The binder covers a face of the translation elongation factor EFTu-like domain-containing protein from Actinoallomurus that is built mainly of strands and loops, with hydrophobic side chains bordered by charged ones. The binder is a 124-residue nanobody (VHH), numbered sequentially rather than by an antibody scheme.

Target sequence: MSTHDFHFVVERVFGIAGRGTVAVGTLVSGQVTSGDTVCLHTDAGIVRVDDVWVELTGAGTDRLALLFRGLTKEDLLPGTIVRSCRD

Starting binder: QVQLQESGGGLVQAGGSLRLSCTVSGRIFGGDLMGWFRQAAGKGREFVAAMFWDGAIAYHTDSVKGRFTISKDSAKNTMYLQMNSLKPEDTAVYYCAHDPRGDSMDVDDPYINWGQGTQVTVSS

Here is the predicted structure of the unmutated complex.
């Protein structure tokens, strides 16, 4: 299991019916790999999410798209912080 | 309300390439979401790829990743799907889709604007 000082800020979100929710945002620091577990810092609390899928979104390397298979658009708002989970 | 028109479909042999176009009449804003779906005979319409109009993201479904590429030409108000290494299972009617809210690529979402479709047929 990979754990890192991962810090990602959600900027845009869209849902794909039957597949999950895609969050696009900026990688502030650290790294993430497809299959990793991450923690979302939401208004309702911290949510642990397994098996996140990662795609780089074009020119430059500071933007990522994360697919969250078990979440809806309502679970991910712009501004949501996604981080490594703490022990 | 925008109108969407697909073009570029046709008959191609397996291993070949096609580029589909989706020309938009009306205004598209940078936060709008544009995408491609396809529907094979007897099946439901399925997601292929999407991008935000400002170019911030391009996301492709797993079955086409590495073979298909979504792109745009903002000056021509046109979205593209470059399809390489085509397989018979890619045979379908391809539709472009537009969500003016930048929110969803969902067949059942009433806010999605759809084109009329273009047939792609890949012979074995």
């Amino acid at each position: 299991m990979s754990t890192h000082d991962f810090h990602f800020v959600v900027e845009r979100v869209f849902g794909i019916a039957g597949r999950g929710t895609v969050a696009v945002g900026t990688l502030v620091s650290g790294q993430v790999t497809s299959g990793d577990t991450v923690c979302l810092h939401t208004d309702a609390g911290i949510v642990r999410v397994d098996d996140v899928w990662v795609e780089l979104t074009g020119a430059g390397t500071d933007r990522l798209a994360l697919l969250f298979r078990g979440l809806t658009k309502e679970d991910l708002l712009p501004g949501t912080i996604v981080r490594s989970c703490r022990d | 309300q925008v109108q969407l028109q697909e073009s570029g479909g046709g008959l191609v042999q397996a291993g070949g390439s096609l580029r589909l176009s989706c020309t938009v009449s009306g205004r598209i804003f940078g936060g709008d979401l544009m995408g491609w779906f396809r529907q094979a005979a007897g099946k439901g319409r399925e997601f292929v790829a999407a991008m935000f109009w400002d170019g911030a993201i391009a996301y492709h479904t797993d079955s086409v990743k590495g073979r298909f590429t979504i792109s745009k030409d903002s000056a021509k108000n046109t979205m593209y799907l470059q399809m390489n290494s085509l397989k018979p299972e890619d045979t379908a009617v391809y539709y472009c889709a537009h969500d003016p809210r930048g929110d969803s690529m969902d067949v059942d979402d009433p806010y999605i604007n759809w084109g009329q479709g273009t047939q792609v047929t890949v012979s074995s």

All structures and binding effects are computational predictions, with no experimental measurement behind them. Each mutant is compared with its parent, the best design up to that point.

The first mutation is A to S at position 58, in CDR2, where the alanine grazes target E55 and T57. The mutant is predicted to keep its affinity, and the parent stays. Serine makes the same marginal contacts, so its hydroxyl apparently adds little.

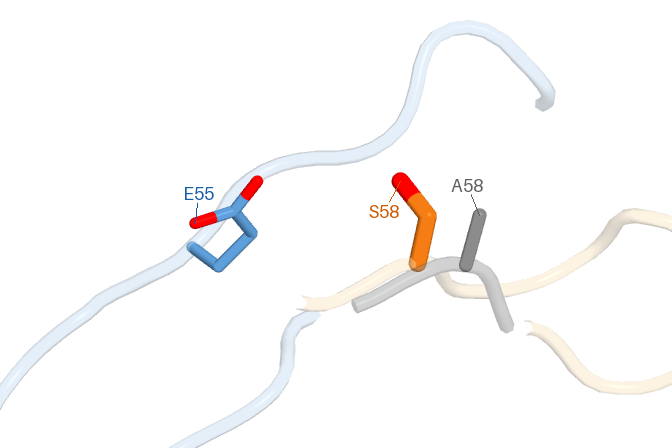
A to S at position 58 near target E55, with the old side chain gray, the new one orange and target residues blue. Throughout, dashed lines are the polar contacts of just the one model drawn; the discussion ignores those that don't recur across predictions.

The next mutant combines L to F at position 33, A to N at position 56 and M to Q at position 105. In the parent, L33 in CDR1 rests on target F14, A56 forms a backbone hydrogen bond to target T57, and M105 in CDR3 pairs backbones with target G15. Together, the mutations shift predicted binding unfavorably and are dropped. No reliable bound structure emerges, and the loss cannot be assigned to any one of them.

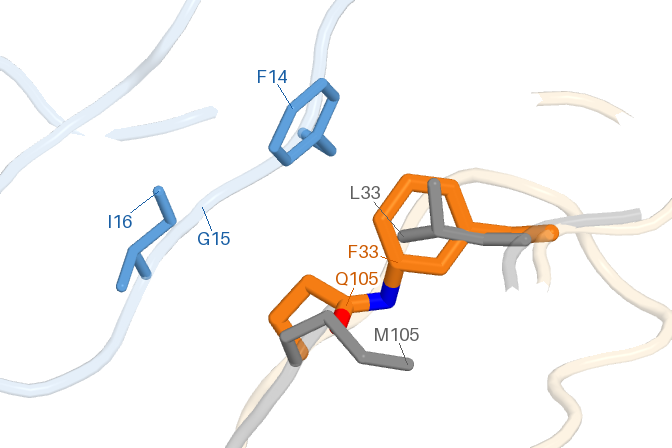
M to Q at position 105 and L to F at position 33, with target F14, G15 and I16.

I to M at position 57 replaces a CDR2 side chain lying against target V24, T57 and A65. It is predicted to be neutral and is not kept. Methionine retains target V24 and reaches F14 in place of the others, probably an even exchange of hydrophobic contacts.

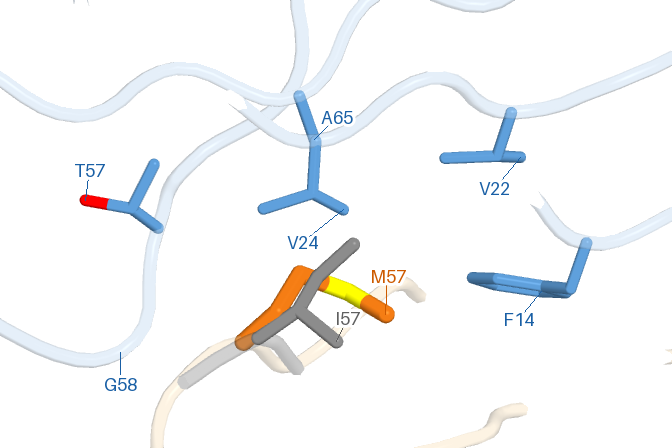
I to M at position 57, with target F14, V24, T57 and A65.

F to Y at position 52 alters a CDR2 ring that sits against target R12 and F14. The mutant wins on predicted affinity and becomes the parent. Tyrosine keeps these contacts and extends to target V24, suggesting that the slightly longer side chain fills the site better.

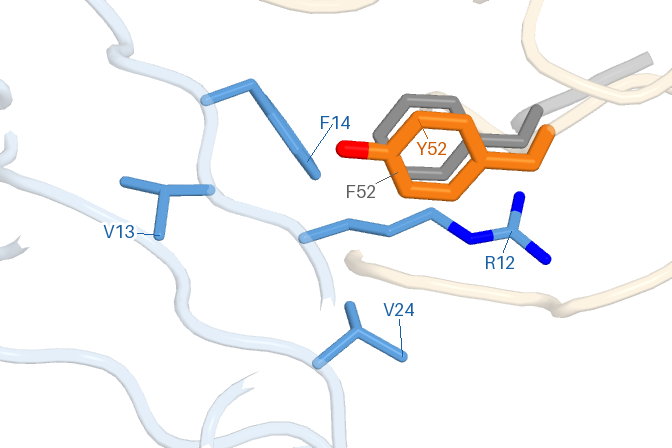
F to Y at position 52, with target R12, F14 and V24.

Y to D at position 52, Y to H at position 59 and D to S at position 106 are tested together. Binder Y52 contacts target R12, F14 and V24, binder Y59 covers target I16, V22, E55 and L67, and binder D106 meets target A17. The predicted effect is strongly detrimental, and the mutant is discarded. Its placement on the target is uncertain. Loss of aromatic packing is a plausible cause, although no mutation is isolated.

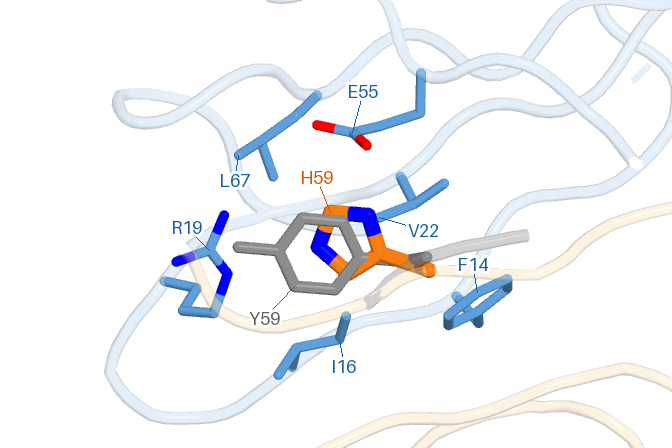
Y to H at position 59, with target I16, V22, E55 and L67.

A to Y at position 50 enlarges a CDR2 residue that touches target F14. This binder is expected to bind much less tightly and is rejected. The model finds no dependable binding orientation, probably because a ring cannot fit where a methyl group already meets the target.

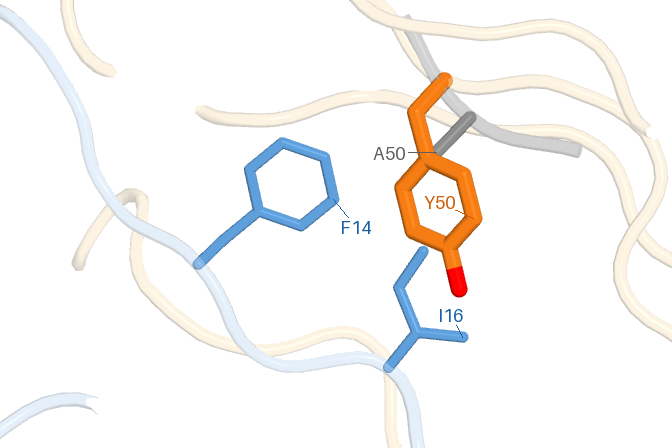
A to Y at position 50, with target F14 and I16.

Another mutant carries D to Q at position 54, A to F at position 58 and Y to N at position 59. In the parent, D54 forms a salt bridge with target R12, A58 touches target F14, and Y59 spans target I16, V22, E55 and L67. The mutant loses predicted affinity and is set aside. Binder Q54 has no stable partner, while F58 and N59 only brush target E55. Binder G31 gains a backbone hydrogen bond to target R12, but binder T61 and M105 lose hold of target R19 and F14, respectively. The missing charge and tyrosine ring may both contribute.

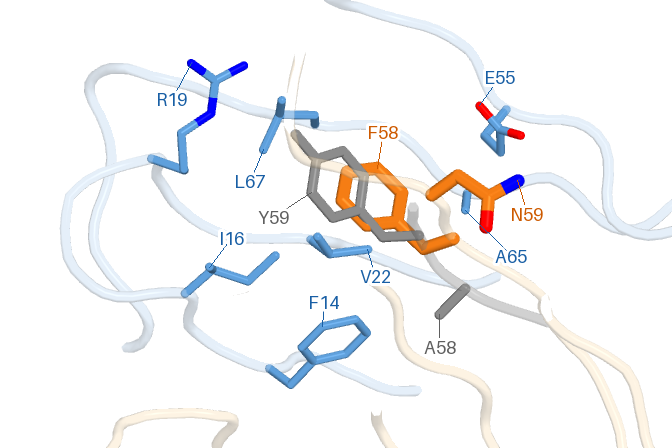
Y to N at position 59 and A to F at position 58, with target F14, I16, V22 and E55.

L to F at position 33, now alone, replaces the leucine resting on target F14. It shifts predicted binding very unfavorably and is dropped. Again no reliable complex is obtained, suggesting that the space beside target F14 cannot take the larger, rigid ring.

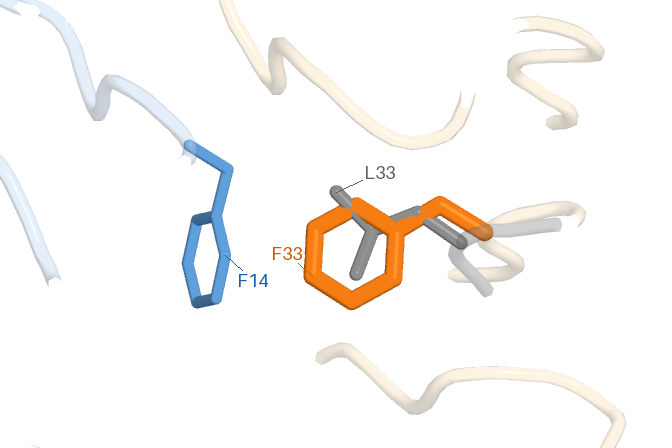
L to F at position 33, with target F14.

I to D at position 57 changes a residue that has no persistent target contact in the current parent. It is a predicted upgrade, and the mutant becomes the parent. The aspartate forms salt bridges with target R12 and R63 and lies against target V24 and T57. Nearby, binder A56, A58 and K65 gain contacts with target G58, T57 and E55, respectively. Charge complementarity with the arginines is the likely benefit.

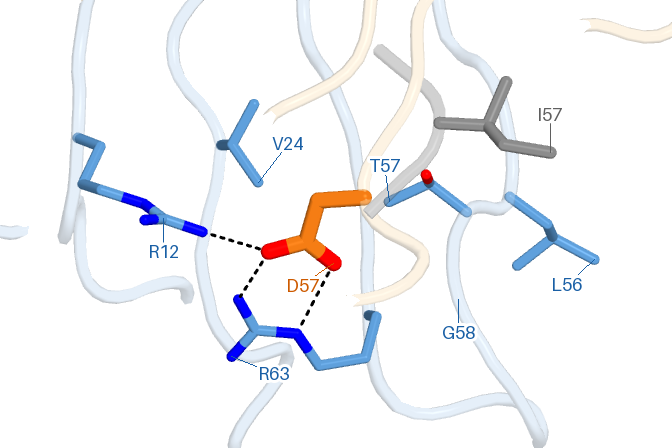
I to D at position 57, with target R12, V24, T57 and R63.

G to D at position 31, A to V at position 56 and A to T at position 58 come next. Binder G31 grazes target R12, A56 contacts and pairs backbones with target G58, and A58 makes a backbone hydrogen bond to target T57. The mutant beats the parent on predicted affinity, and all three mutations are carried forward. Binder D31 forms a salt bridge with target R12, V56 leans on target R63, and T58 only skims target T57 and G58. Binder Y59 gains target F14 but loses L67, Y52 leaves target V24, and R101 approaches the like-charged target K73. The new salt bridge may outweigh the losses, but its contribution is not isolated.

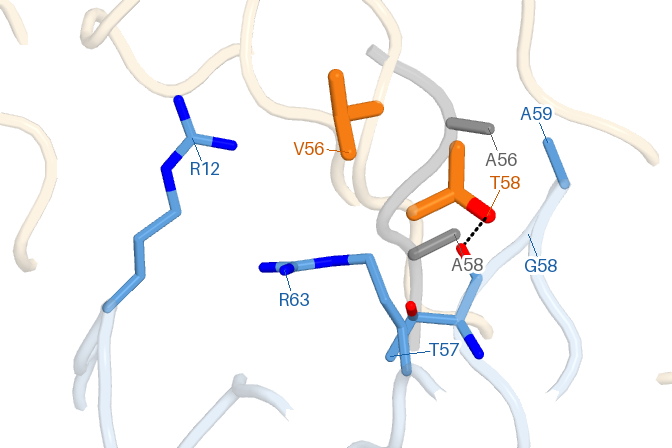
A to V at position 56 and A to T at position 58, with target T57, G58 and R63.

D to N at position 99 removes a CDR3 charge that has no regular target partner. The predicted effect is detrimental, and the parent is retained. Asparagine also makes no lasting contact, while binder D106 gains a hydrogen bond to the backbone of target A17 and binder R101 moves away from target K73. These changes do not explain the loss.

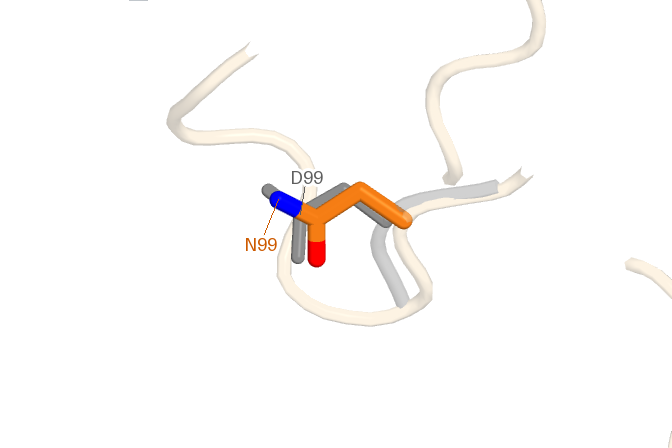
D to N at position 99, with no target residue close enough to be drawn.

D to E at position 57 lengthens the acid that bridges target R12 and R63 and touches V24. This binder is expected to bind less tightly and is not kept. Glutamate holds target R63 and V24 but loses R12, and the contacts of binder Y52 and Y59 rearrange. The shorter aspartate seems better placed to engage both arginines.

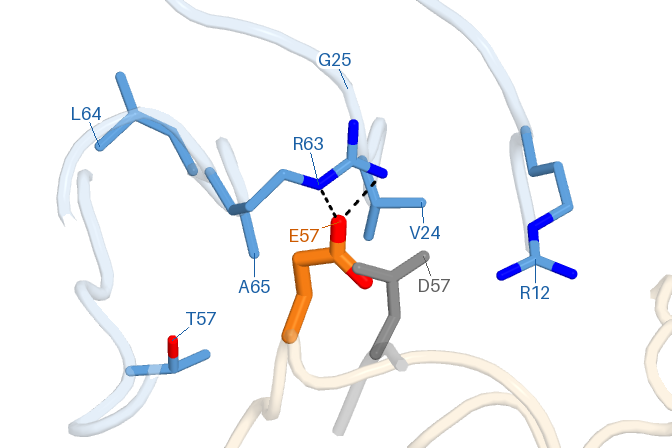
D to E at position 57, with target R12, V24 and R63.

G to D at position 30 adds a side chain where CDR1 makes only glancing contact with target R12. Predicted affinity is maintained, and the parent stays. The aspartate forms no salt bridge, so it is probably too peripheral for its charge to help.

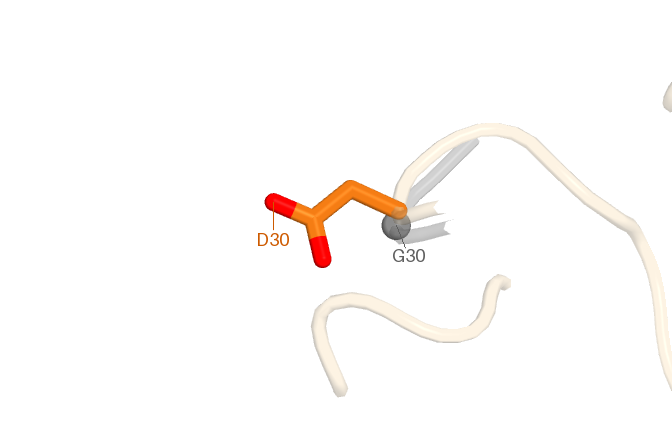
G to D at position 30, with no target residue close enough to be drawn.

D to R at position 57 reverses the charge paired with target R12 and R63. Predicted binding shifts sharply for the worse, and the mutant is rejected. The arginine lies against target T57 and pairs backbones with it, but the salt bridges are gone, and binder Y59 loses target V22. Repulsion from the target arginines probably adds to the cost.

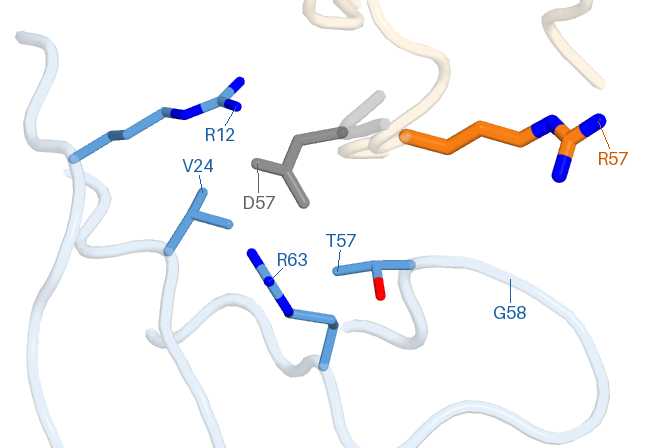
D to R at position 57, with target R12, T57 and R63.

I to V at position 28 shortens a CDR1 residue with no sustained target contact. The mutation is predicted to be neutral and is not adopted. Valine likewise stays off the interface, which probably explains the tie.

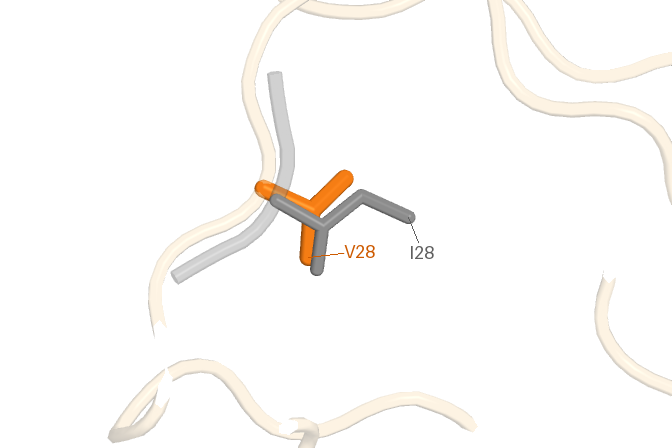
I to V at position 28, with no target residue close enough to be drawn.

L to T at position 33 puts a smaller, polar residue in place of the leucine on target F14. The mutant loses heavily on predicted affinity and is discarded. Threonine makes no stable contact, binder A50 and M105 also lose target F14, and binder Y59 loses target A65. Since phenylalanine fares badly too, leucine appears to supply the size and shape that hold this hydrophobic cluster together.

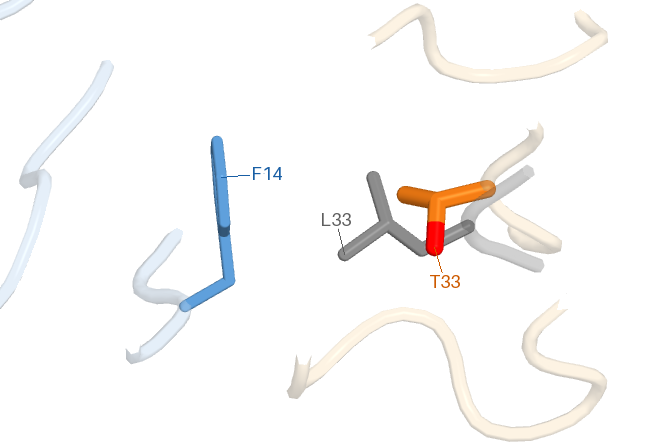
L to T at position 33, with target F14.

G to N at position 30 places a neutral amide where the glycine just reaches target R12. The predicted effect is neutral, and the parent stands. Like aspartate, asparagine only grazes target R12, consistent with a tolerant position at the rim.

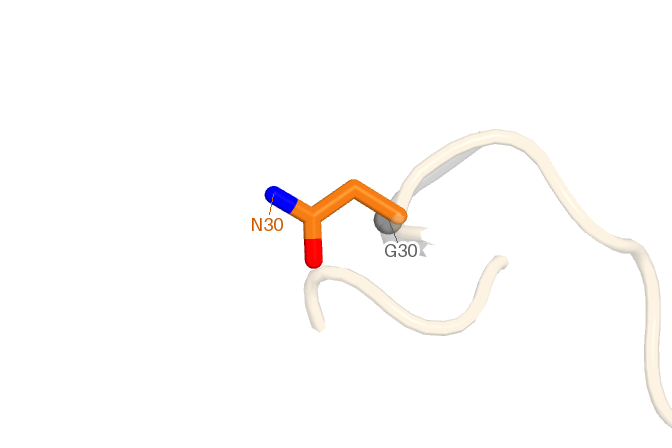
G to N at position 30, with no target residue close enough to be drawn.

The best design carries G to D at position 31, F to Y at position 52, A to V at position 56, I to D at position 57 and A to T at position 58. It is predicted to bind far better than the starting binder, with moderate confidence in the modelled interface.

Final binder: QVQLQESGGGLVQAGGSLRLSCTVSGRIFGDDLMGWFRQAAGKGREFVAAMYWDGVDTYHTDSVKGRFTISKDSAKNTMYLQMNSLKPEDTAVYYCAHDPRGDSMDVDDPYINWGQGTQVTVSS

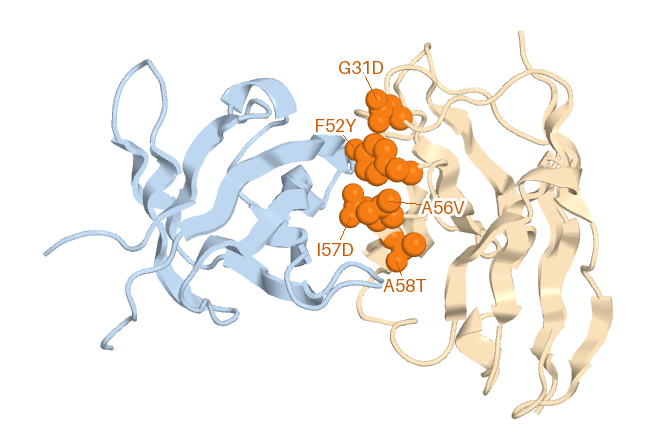
The whole final complex, with the target pale blue, the binder pale orange and side chains that differ from the start as orange spheres.

The predictions favor a close hydrophobic fit around target F14, with leucine at binder position 33, a small residue at 50 and tyrosine at 52. Binder Y59 extends this cover over target I16 and V22, although it is changed only in combination. Beside this patch, target R12 and R63 favor well-placed acids, most clearly aspartate at binder position 57, with binder D31 and D54 also pairing with target R12. In the final model, binder D103 and M105 hydrogen-bond to the backbone of target G15, and binder D103 and K65 form salt bridges with target K73 and E55, respectively. Binder positions 28 and 30 tolerate the changes tried but offer no predicted gain. The predictions argue against rings at binder positions 33 and 50, a small polar residue at 33, a longer acid or a positive charge at 57, and neutralizing binder D99.